# Minibinder mutations at the surface of a cyclophilin-like domain

The target is a cyclophilin-like domain-containing protein from Lactobacillales.

Target sequence: MNIIIGKQLFQIELVSNQATKELIARLPINLKMNDLHGNEKYAYFSEILPTQEEKVDEIKKGDIMLYGSDCLVLFYKTFSTNYSYTKIGKVKEVDQLDFISEIETINVILVK

Starting minibinder: MSEELRRLRREARALMAEVEGFDAIPEEEKAAAVARWGERHAALHEVSERNASEISRDPRLKPLLELMRALHLAVMDARAIRSQ

Predicted structure:
Amino acid sequence: MNIIIGKQLFQIELVSNQATKELIARLPINLKMNDLHGNEKYAYFSEILPTQEEKVDEIKKGDIMLYGSDCLVLFYKTFSTNYSYTKIGKVKEVDQLDFISEIETINVILVK
Amino acid sequence: MSEELRRLRREARALMAEVEGFDAIPEEEKAAAVARWGERHAALHEVSERNASEISRDPRLKPLLELMRALHLAVMDARAIRSQ
Repeated sequence: MNIIIGKQLFQIELVSNQATKELIARLPINLKMNDLHGNEKYAYFSEILPTQEEKVDEIKKGDIMLYGSDCLVLFYKTFSTNYSYTKIGKVKEVDQLDFISEIETINVILVK
Repeated sequence: MSEELRRLRREARALMAEVEGFDAIPEEEKAAAVARWGERHAALHEVSERNASEISRDPRLKPLLELMRALHLAVMDARAIRSQ
């Protein structure tokens, strides 16, 4: 799976689970992702995904998670968390993500 | 709406009101408050997820969906301020 942010394309290494299988079936998806505290971008889907939530303890820069059944999260910082997520994947080229930290809202396209 | 969802709505509103009072909490008490809110939010999240299909499909439950989304962001905001 790939993610287009603005004009830049990033490769995503997907986890194999029911959420990612369903997400792939819905591609392409256009999302407006909003910033949360300089750590992450989030967007809510209109339709829920199946979940397999687990404690992650530490978020890594580039991680992509599903919070609940409908909130896609792209992390661009590394930090500890007590929240549980369904793992979706990770961005391969994380150093190229830094520019999103200065933008409140990014337009994102998820594609095969 | 089920009794479980009425309880969820009531408890989510109560937690939201507490979180909205973050600035008024004495500084030495904020860390403990944020920890308790996180635990309560996690319990409410579990109930919401158990009912996710019903909440997402019923237009009459859209205010509850919006409340749970707003609560998630508010608890995350309080946590981030403490994590500076």

All structures here are predicted, and every binding outcome is computed from them rather than measured.

## Binder helix 2

The first candidate carries S56H, and the predicted result is a large gain in binding over the starting design. Binder S56, in helix 2, only grazes target I48. The histidine rests against target I48 and D70 and forms a hydrogen bond to D70.

An imidazole ring reaches farther than a serine hydroxyl and combines a flat face with polar nitrogens. This probably suits a site where a hydrophobic side chain lies beside a carboxylate. S56H enters the parent sequence, the best design so far, on which each new candidate is built and against which it is judged.

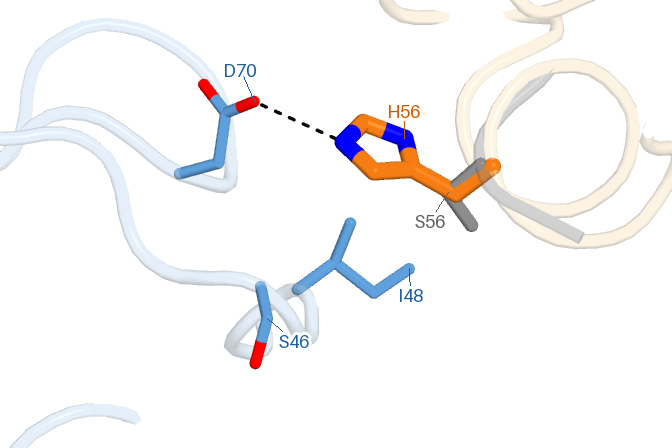
S56H is shown near target S46, I48 and D70, with the old side chain in gray, the new one in orange and target residues in blue. In every panel, a dashed line is a polar contact in that particular model; the discussion ignores those that don't recur across predictions.

For H41W, earlier in helix 2, predicted affinity is similar to that of the parent sequence. Binder H41 makes only marginal contact with target Y67 and Y83, whereas tryptophan forms a hydrogen bond to Y67. Elsewhere, binder E49 comes close to target D70, bringing two negative charges together. That repulsion may offset the new bond, or the bond may simply be worth little. H41 stays.

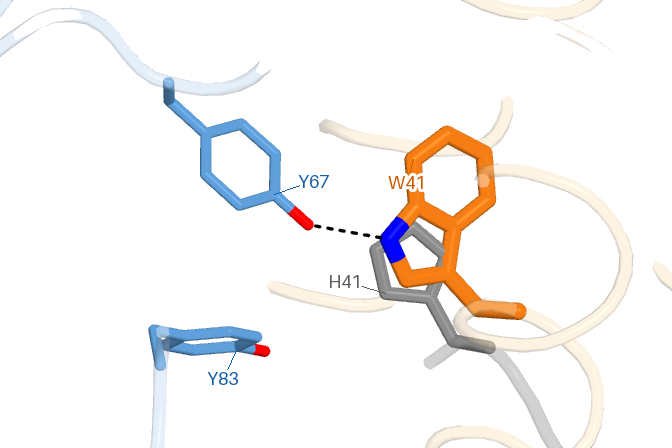
H41W is shown with target Y67 and Y83.

## Helix 3 and the target's tyrosines

R69E, in helix 3, is predicted to impair binding severely. Binder R69 lies against target Y44, donates a hydrogen bond to the backbone of target F45 and forms a salt bridge with target D70. With glutamate, the binder cannot be placed reliably on the target, so there are no new contacts to read. Chemistry suggests a reason: a carboxylate cannot replace arginine as a hydrogen bond donor, and it would repel D70. The parent sequence keeps R69.

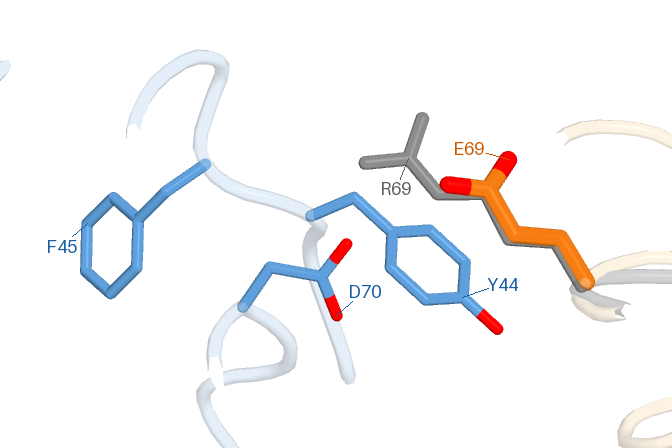
R69E is laid onto the parent's pose beside target Y44, F45 and D70.

L73F, one turn along helix 3, seems to diminish modelled affinity. Binder L73 sits against both L36 and Y42 on the target's strands. Phenylalanine keeps only Y42, and binder R69 loses its hydrogen bond to the target F45 backbone. Both side chains are hydrophobic, so shape is the likelier issue: a branched leucine can meet two neighbors where a flat, rigid ring apparently cannot. L73 is retained.

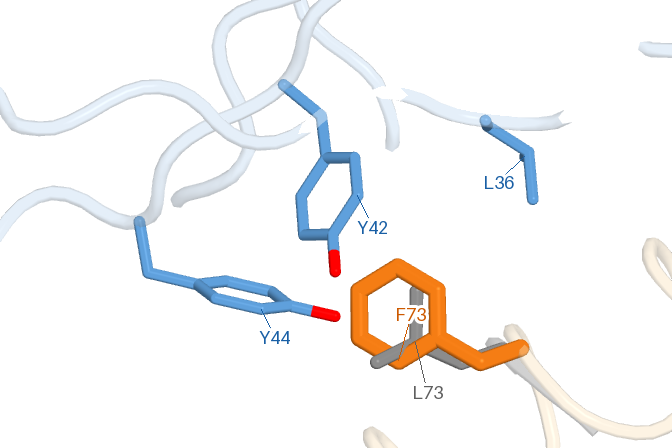
L73F is shown among target L36, Y42 and Y44.

With R69D, the computed result is a large loss of binding relative to the parent sequence. No dependable arrangement of the complex emerges to compare with arginine's contacts at target Y44, F45 and D70. Aspartate has the same charge as glutamate on a shorter side chain, so it presumably shares the mismatch with D70 while offering Y44 even less surface. The mutation is dropped.

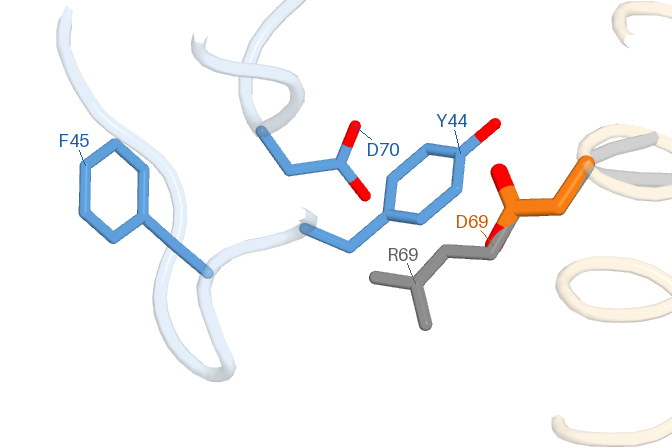
R69D is superimposed on the parent's pose, with target Y44, F45 and D70.

For V75F, also in helix 3, expected affinity is about level with the parent sequence. Binder V75 hardly reaches target Y83, and the larger phenylalanine settles against it. Meanwhile, binder R79 gives up its own packing against Y83 and forms a salt bridge with target E40. The tyrosine seems to trade one partner for another, which shows why a new contact has to be weighed together with changes in its neighbors. V75 remains.

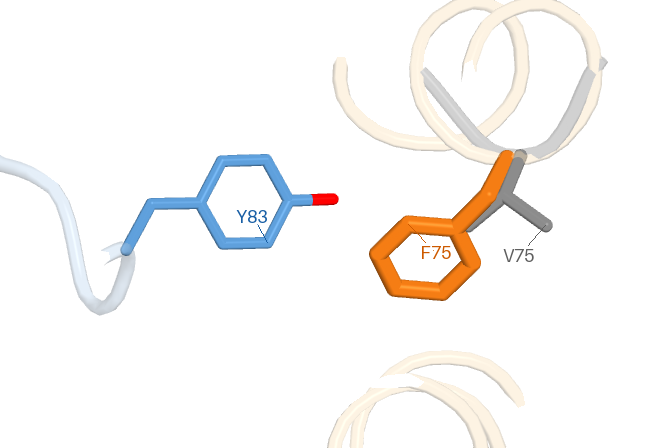
V75F is shown next to target Y83.

R69P brings a severe predicted impairment. The modelled binder has no trustworthy position on the target once arginine's links to target Y44, F45 and D70 are removed. Proline has no donor to offer D70. It also lacks the backbone amide hydrogen that a helix uses, so distortion of helix 3 could add to the cost. It is not carried forward.

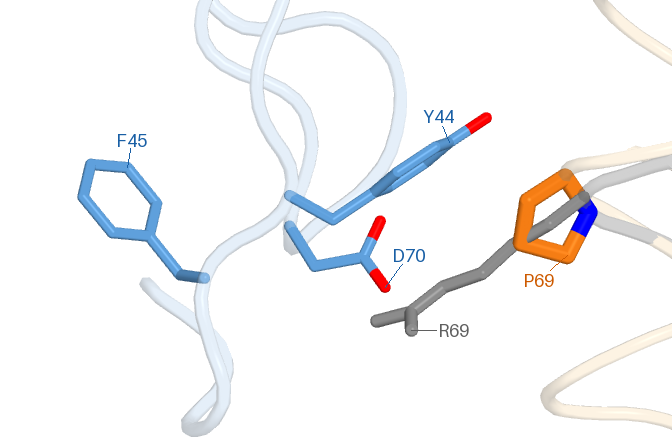
R69P is overlaid on the parent's pose near target Y44, F45 and D70.

R69L appears to lower computed affinity sharply, and the placement of the binder is again too uncertain to interpret. Leucine is uncharged and favors helices, so neither repulsion nor helix breaking can account for all the losses at this position. It might offer some surface to target Y44, but it cannot reproduce arginine's polar contacts with target D70 or the F45 backbone. A missing polar partner is the plausible common factor, and R69 stays.

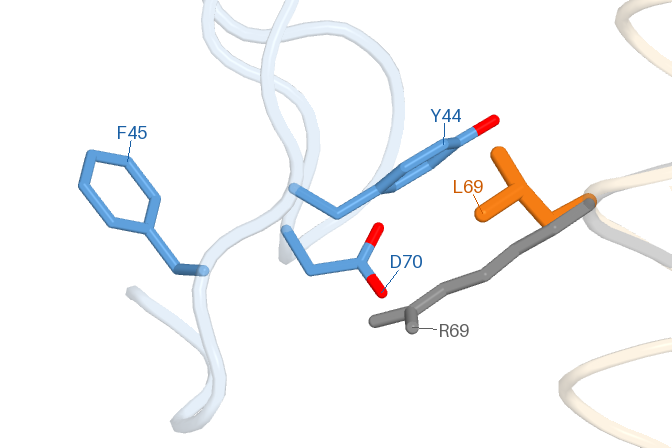
R69L is placed in the parent's pose alongside target Y44, F45 and D70.

## Around target D70

The next candidate carries H56W in helix 2, and the prediction is a large loss of binding. Binder H56 touches target I48 and D70 and hydrogen bonds to D70. Tryptophan spreads across target S46, E47, I48 and D70, but the hydrogen bond is gone. The bulky indole probably cannot aim its NH at the carboxylate as the smaller ring does, and wider coverage does not seem to compensate. H56 is kept.

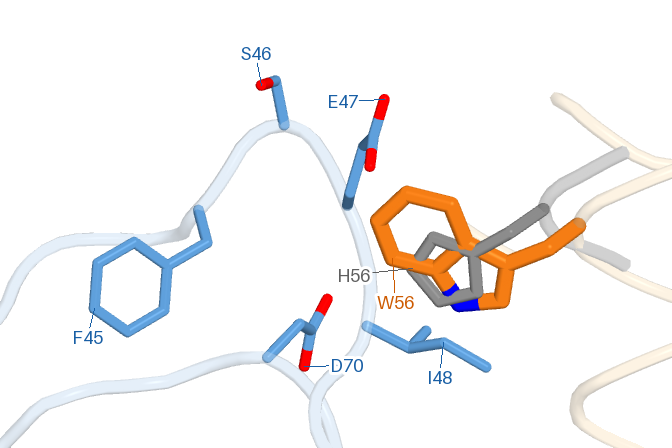
H56W is shown with target F45, S46, E47, I48 and D70.

For L65H, in helix 3, predicted affinity is far lower than that of the parent sequence. Binder L65 only brushes target D70, while histidine forms a hydrogen bond to it. Binder H56, however, loses both its bond and its packing with D70 and bonds to the target S46 backbone instead. Binder R69 loses its bond to the target F45 backbone, and binder H41 gains one to target Y83.

A reasonable reading is competition. Target D70 already has partners in binder H56 and R69, and the added histidine appears to displace a more useful interaction. L65 stays.

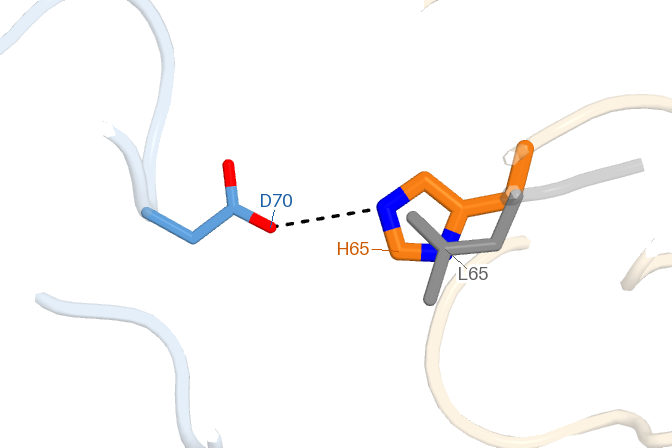
L65H is shown beside target D70.

## The target loops at H37, I48 and Y83

A80Y, near the end of helix 3, is a probable improvement in modelled binding. Alanine and tyrosine both lie against target H37, so the binder gains no new partner. The aromatic ring may cover the histidine more fully than a methyl group can, although the contacts alone do not establish this. Binder R69 loses its hydrogen bond to the target F45 backbone here too, which suggests that this bond is dispensable. A80Y joins S56H in the parent sequence.

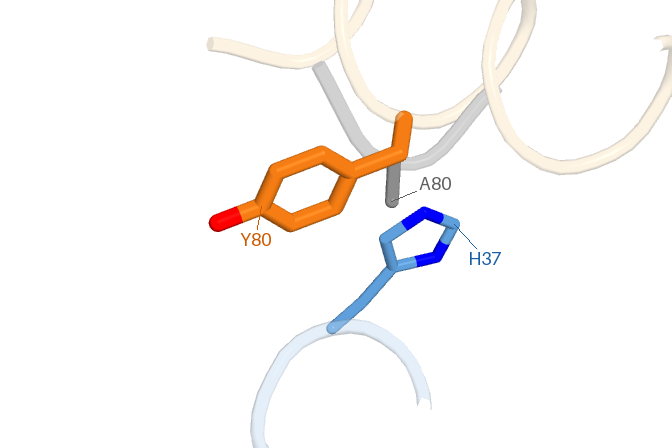
A80Y is shown with target H37.

H56Y, back in helix 2, seems to weaken predicted affinity greatly. Tyrosine contacts target S46, E47, I48 and D70 and forms hydrogen bonds to the backbone of target F45, S46 and E47. Like tryptophan, though, it lacks histidine's hydrogen bond to D70. Serine, tryptophan and tyrosine all miss that bond and all rank far below histidine, so a compact ring that engages the carboxylate probably matters more than a long list of contacts. The parent sequence retains H56.

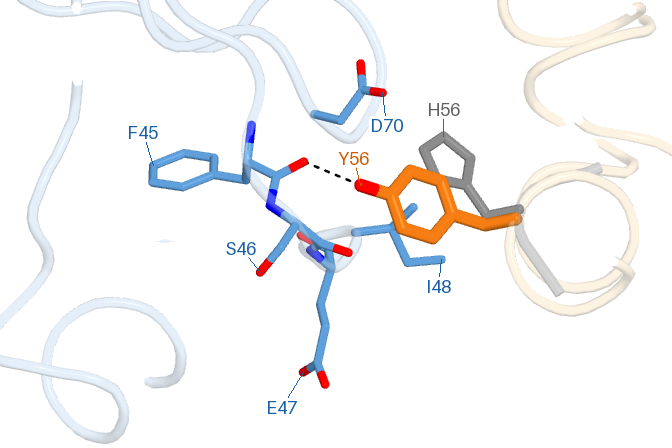
H56Y is shown against target F45, S46, E47, I48 and D70.

With R79E, in helix 3, the computed result is a large gain in binding over the parent sequence. Binder R79 leans on target Y83. Glutamate preserves that packing and adds a hydrogen bond to the tyrosine.

A carboxylate is a good acceptor for a phenolic hydroxyl, which may explain the gain. The same substitution is heavily penalized at binder position 69, next to an aspartate, so the value of a charge reversal appears to depend on the local partner. R79E is carried forward with S56H and A80Y.

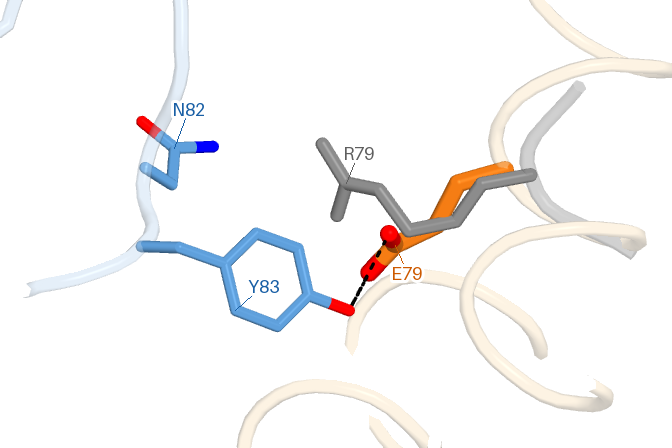
R79E is shown near target N82 and Y83.

## The target loop at G68 and S69

For E49Q, in helix 2, expected affinity is much the same as for the parent sequence. Binder E49 rests on target G68 and S69 and hydrogen bonds to both the backbone and the side chain of S69. Glutamine loses the packing against S69 but keeps the G68 contact and both kinds of hydrogen bond. This loop apparently accepts a neutral amide as readily as a carboxylate of similar reach. With no advantage to the change, E49 stays.

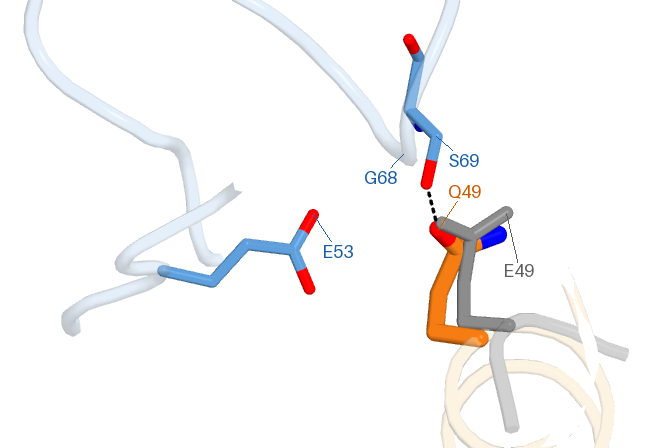
E49Q is shown with target E53, G68 and S69.

## Helix 3 along target L36, H37 and Y44

Y80S probably impairs binding, according to the prediction. Serine still touches target H37, as binder Y80 does, so the identity of the partner does not explain the loss. Its small side chain presumably covers less of the histidine ring, in line with alanine's lower ranking at this position. Y80 is retained.

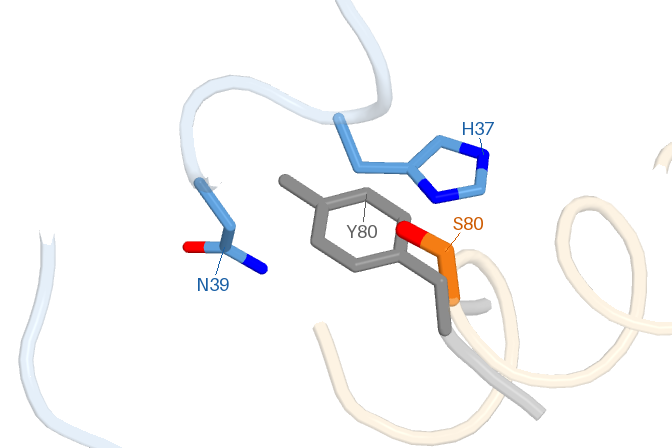
Y80S is shown beside target H37 and N39.

Y80Q seems to reduce modelled affinity as well. Glutamine also keeps the contact with target H37, and it is longer than serine, yet it does not match tyrosine. With alanine, serine and glutamine all ranking lower, the likely preference is for a broad, rigid aromatic face against H37. These candidates do not separate the role of tyrosine's ring from that of its hydroxyl. Y80 stays.

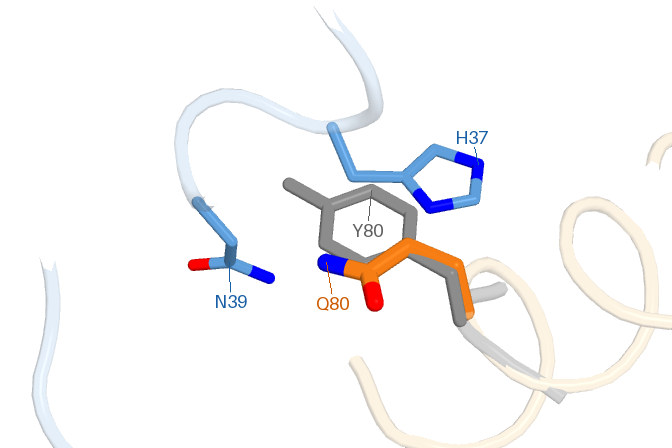
Y80Q is shown with target H37 and N39.

With M76Q, the predicted result is parity with the parent sequence. Binder M76 spans target L36 and Y83, whereas glutamine contacts only Y83. The two side chains are similar in length and flexibility, but the amide is a less natural partner for leucine. Losing the L36 contact seems to cost little here, perhaps because binder L73 also covers that residue. M76 is kept.

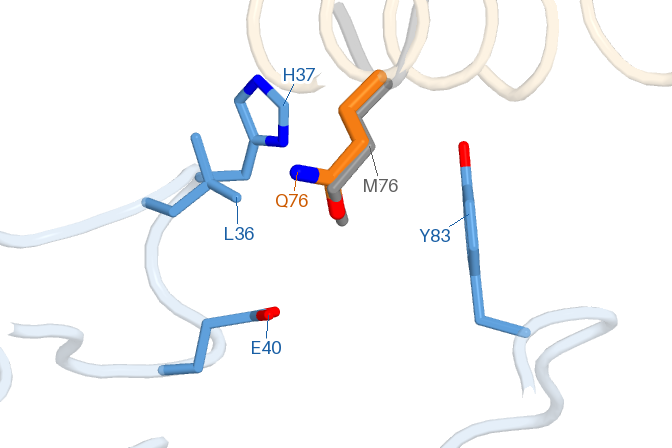
M76Q is shown among target L36, H37, E40 and Y83.

For R69H, computed affinity is similar to that of the parent sequence. In this parent, binder R69 lies against target Y44 and forms a salt bridge with target D70. Histidine keeps the Y44 packing and makes a hydrogen bond to D70.

This refines the lesson from glutamate, aspartate, proline and leucine, although those were tried on an earlier parent. A full salt bridge appears unnecessary, provided that the side chain can both rest on the tyrosine and donate a hydrogen bond to the carboxylate. R69 remains, since histidine brings no gain.

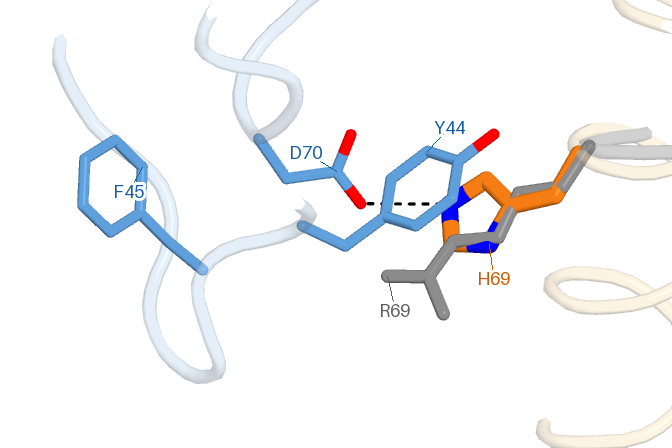
R69H is shown near target Y44, F45 and D70.

## The whole interface

The best design overall combines S56H, A80Y and R79E. It ranks far above the starting design in predicted binding, and its interface is modelled with confidence.

Final sequence: MSEELRRLRREARALMAEVEGFDAIPEEEKAAAVARWGERHAALHEVSERNASEIHRDPRLKPLLELMRALHLAVMDAEYIRSQ

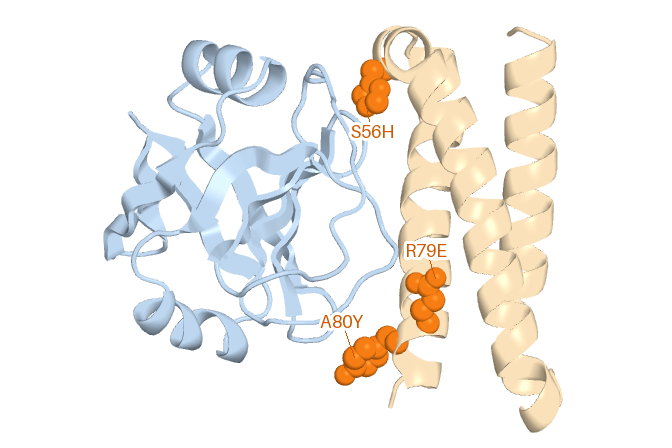
The final complex is shown with the target in pale blue, the binder in pale orange and the side chains from S56H, R79E and A80Y as orange spheres.

Around target D70, the predictions favor well-placed hydrogen bond donors at binder positions 56 and 69. Histidine is preferred at 56, where it also packs against target I48. Position 69 takes arginine or histidine, either of which also rests on target Y44. Farther along helix 3, the favored residues are leucine at 73 against target L36 and Y42, glutamate at 79 to bond with target Y83, and tyrosine at 80 against target H37.

In the final model, binder H45 also hydrogen bonds to target E53 and Y67, binder H72 lies against target Y67 and Y83, and binder D77 bonds to target H37, though no candidate tests their importance. Binder positions 49 and 76 tolerate glutamine, and larger aromatics at 41 and 75 bring no predicted benefit.

The predictions disfavor acidic residues, proline or leucine at binder position 69, serine or bulky aromatics at 56, and phenylalanine at 73. They also argue against arginine at 79, against alanine, serine or glutamine at 80, and against a histidine at 65, which seems to compete for target D70.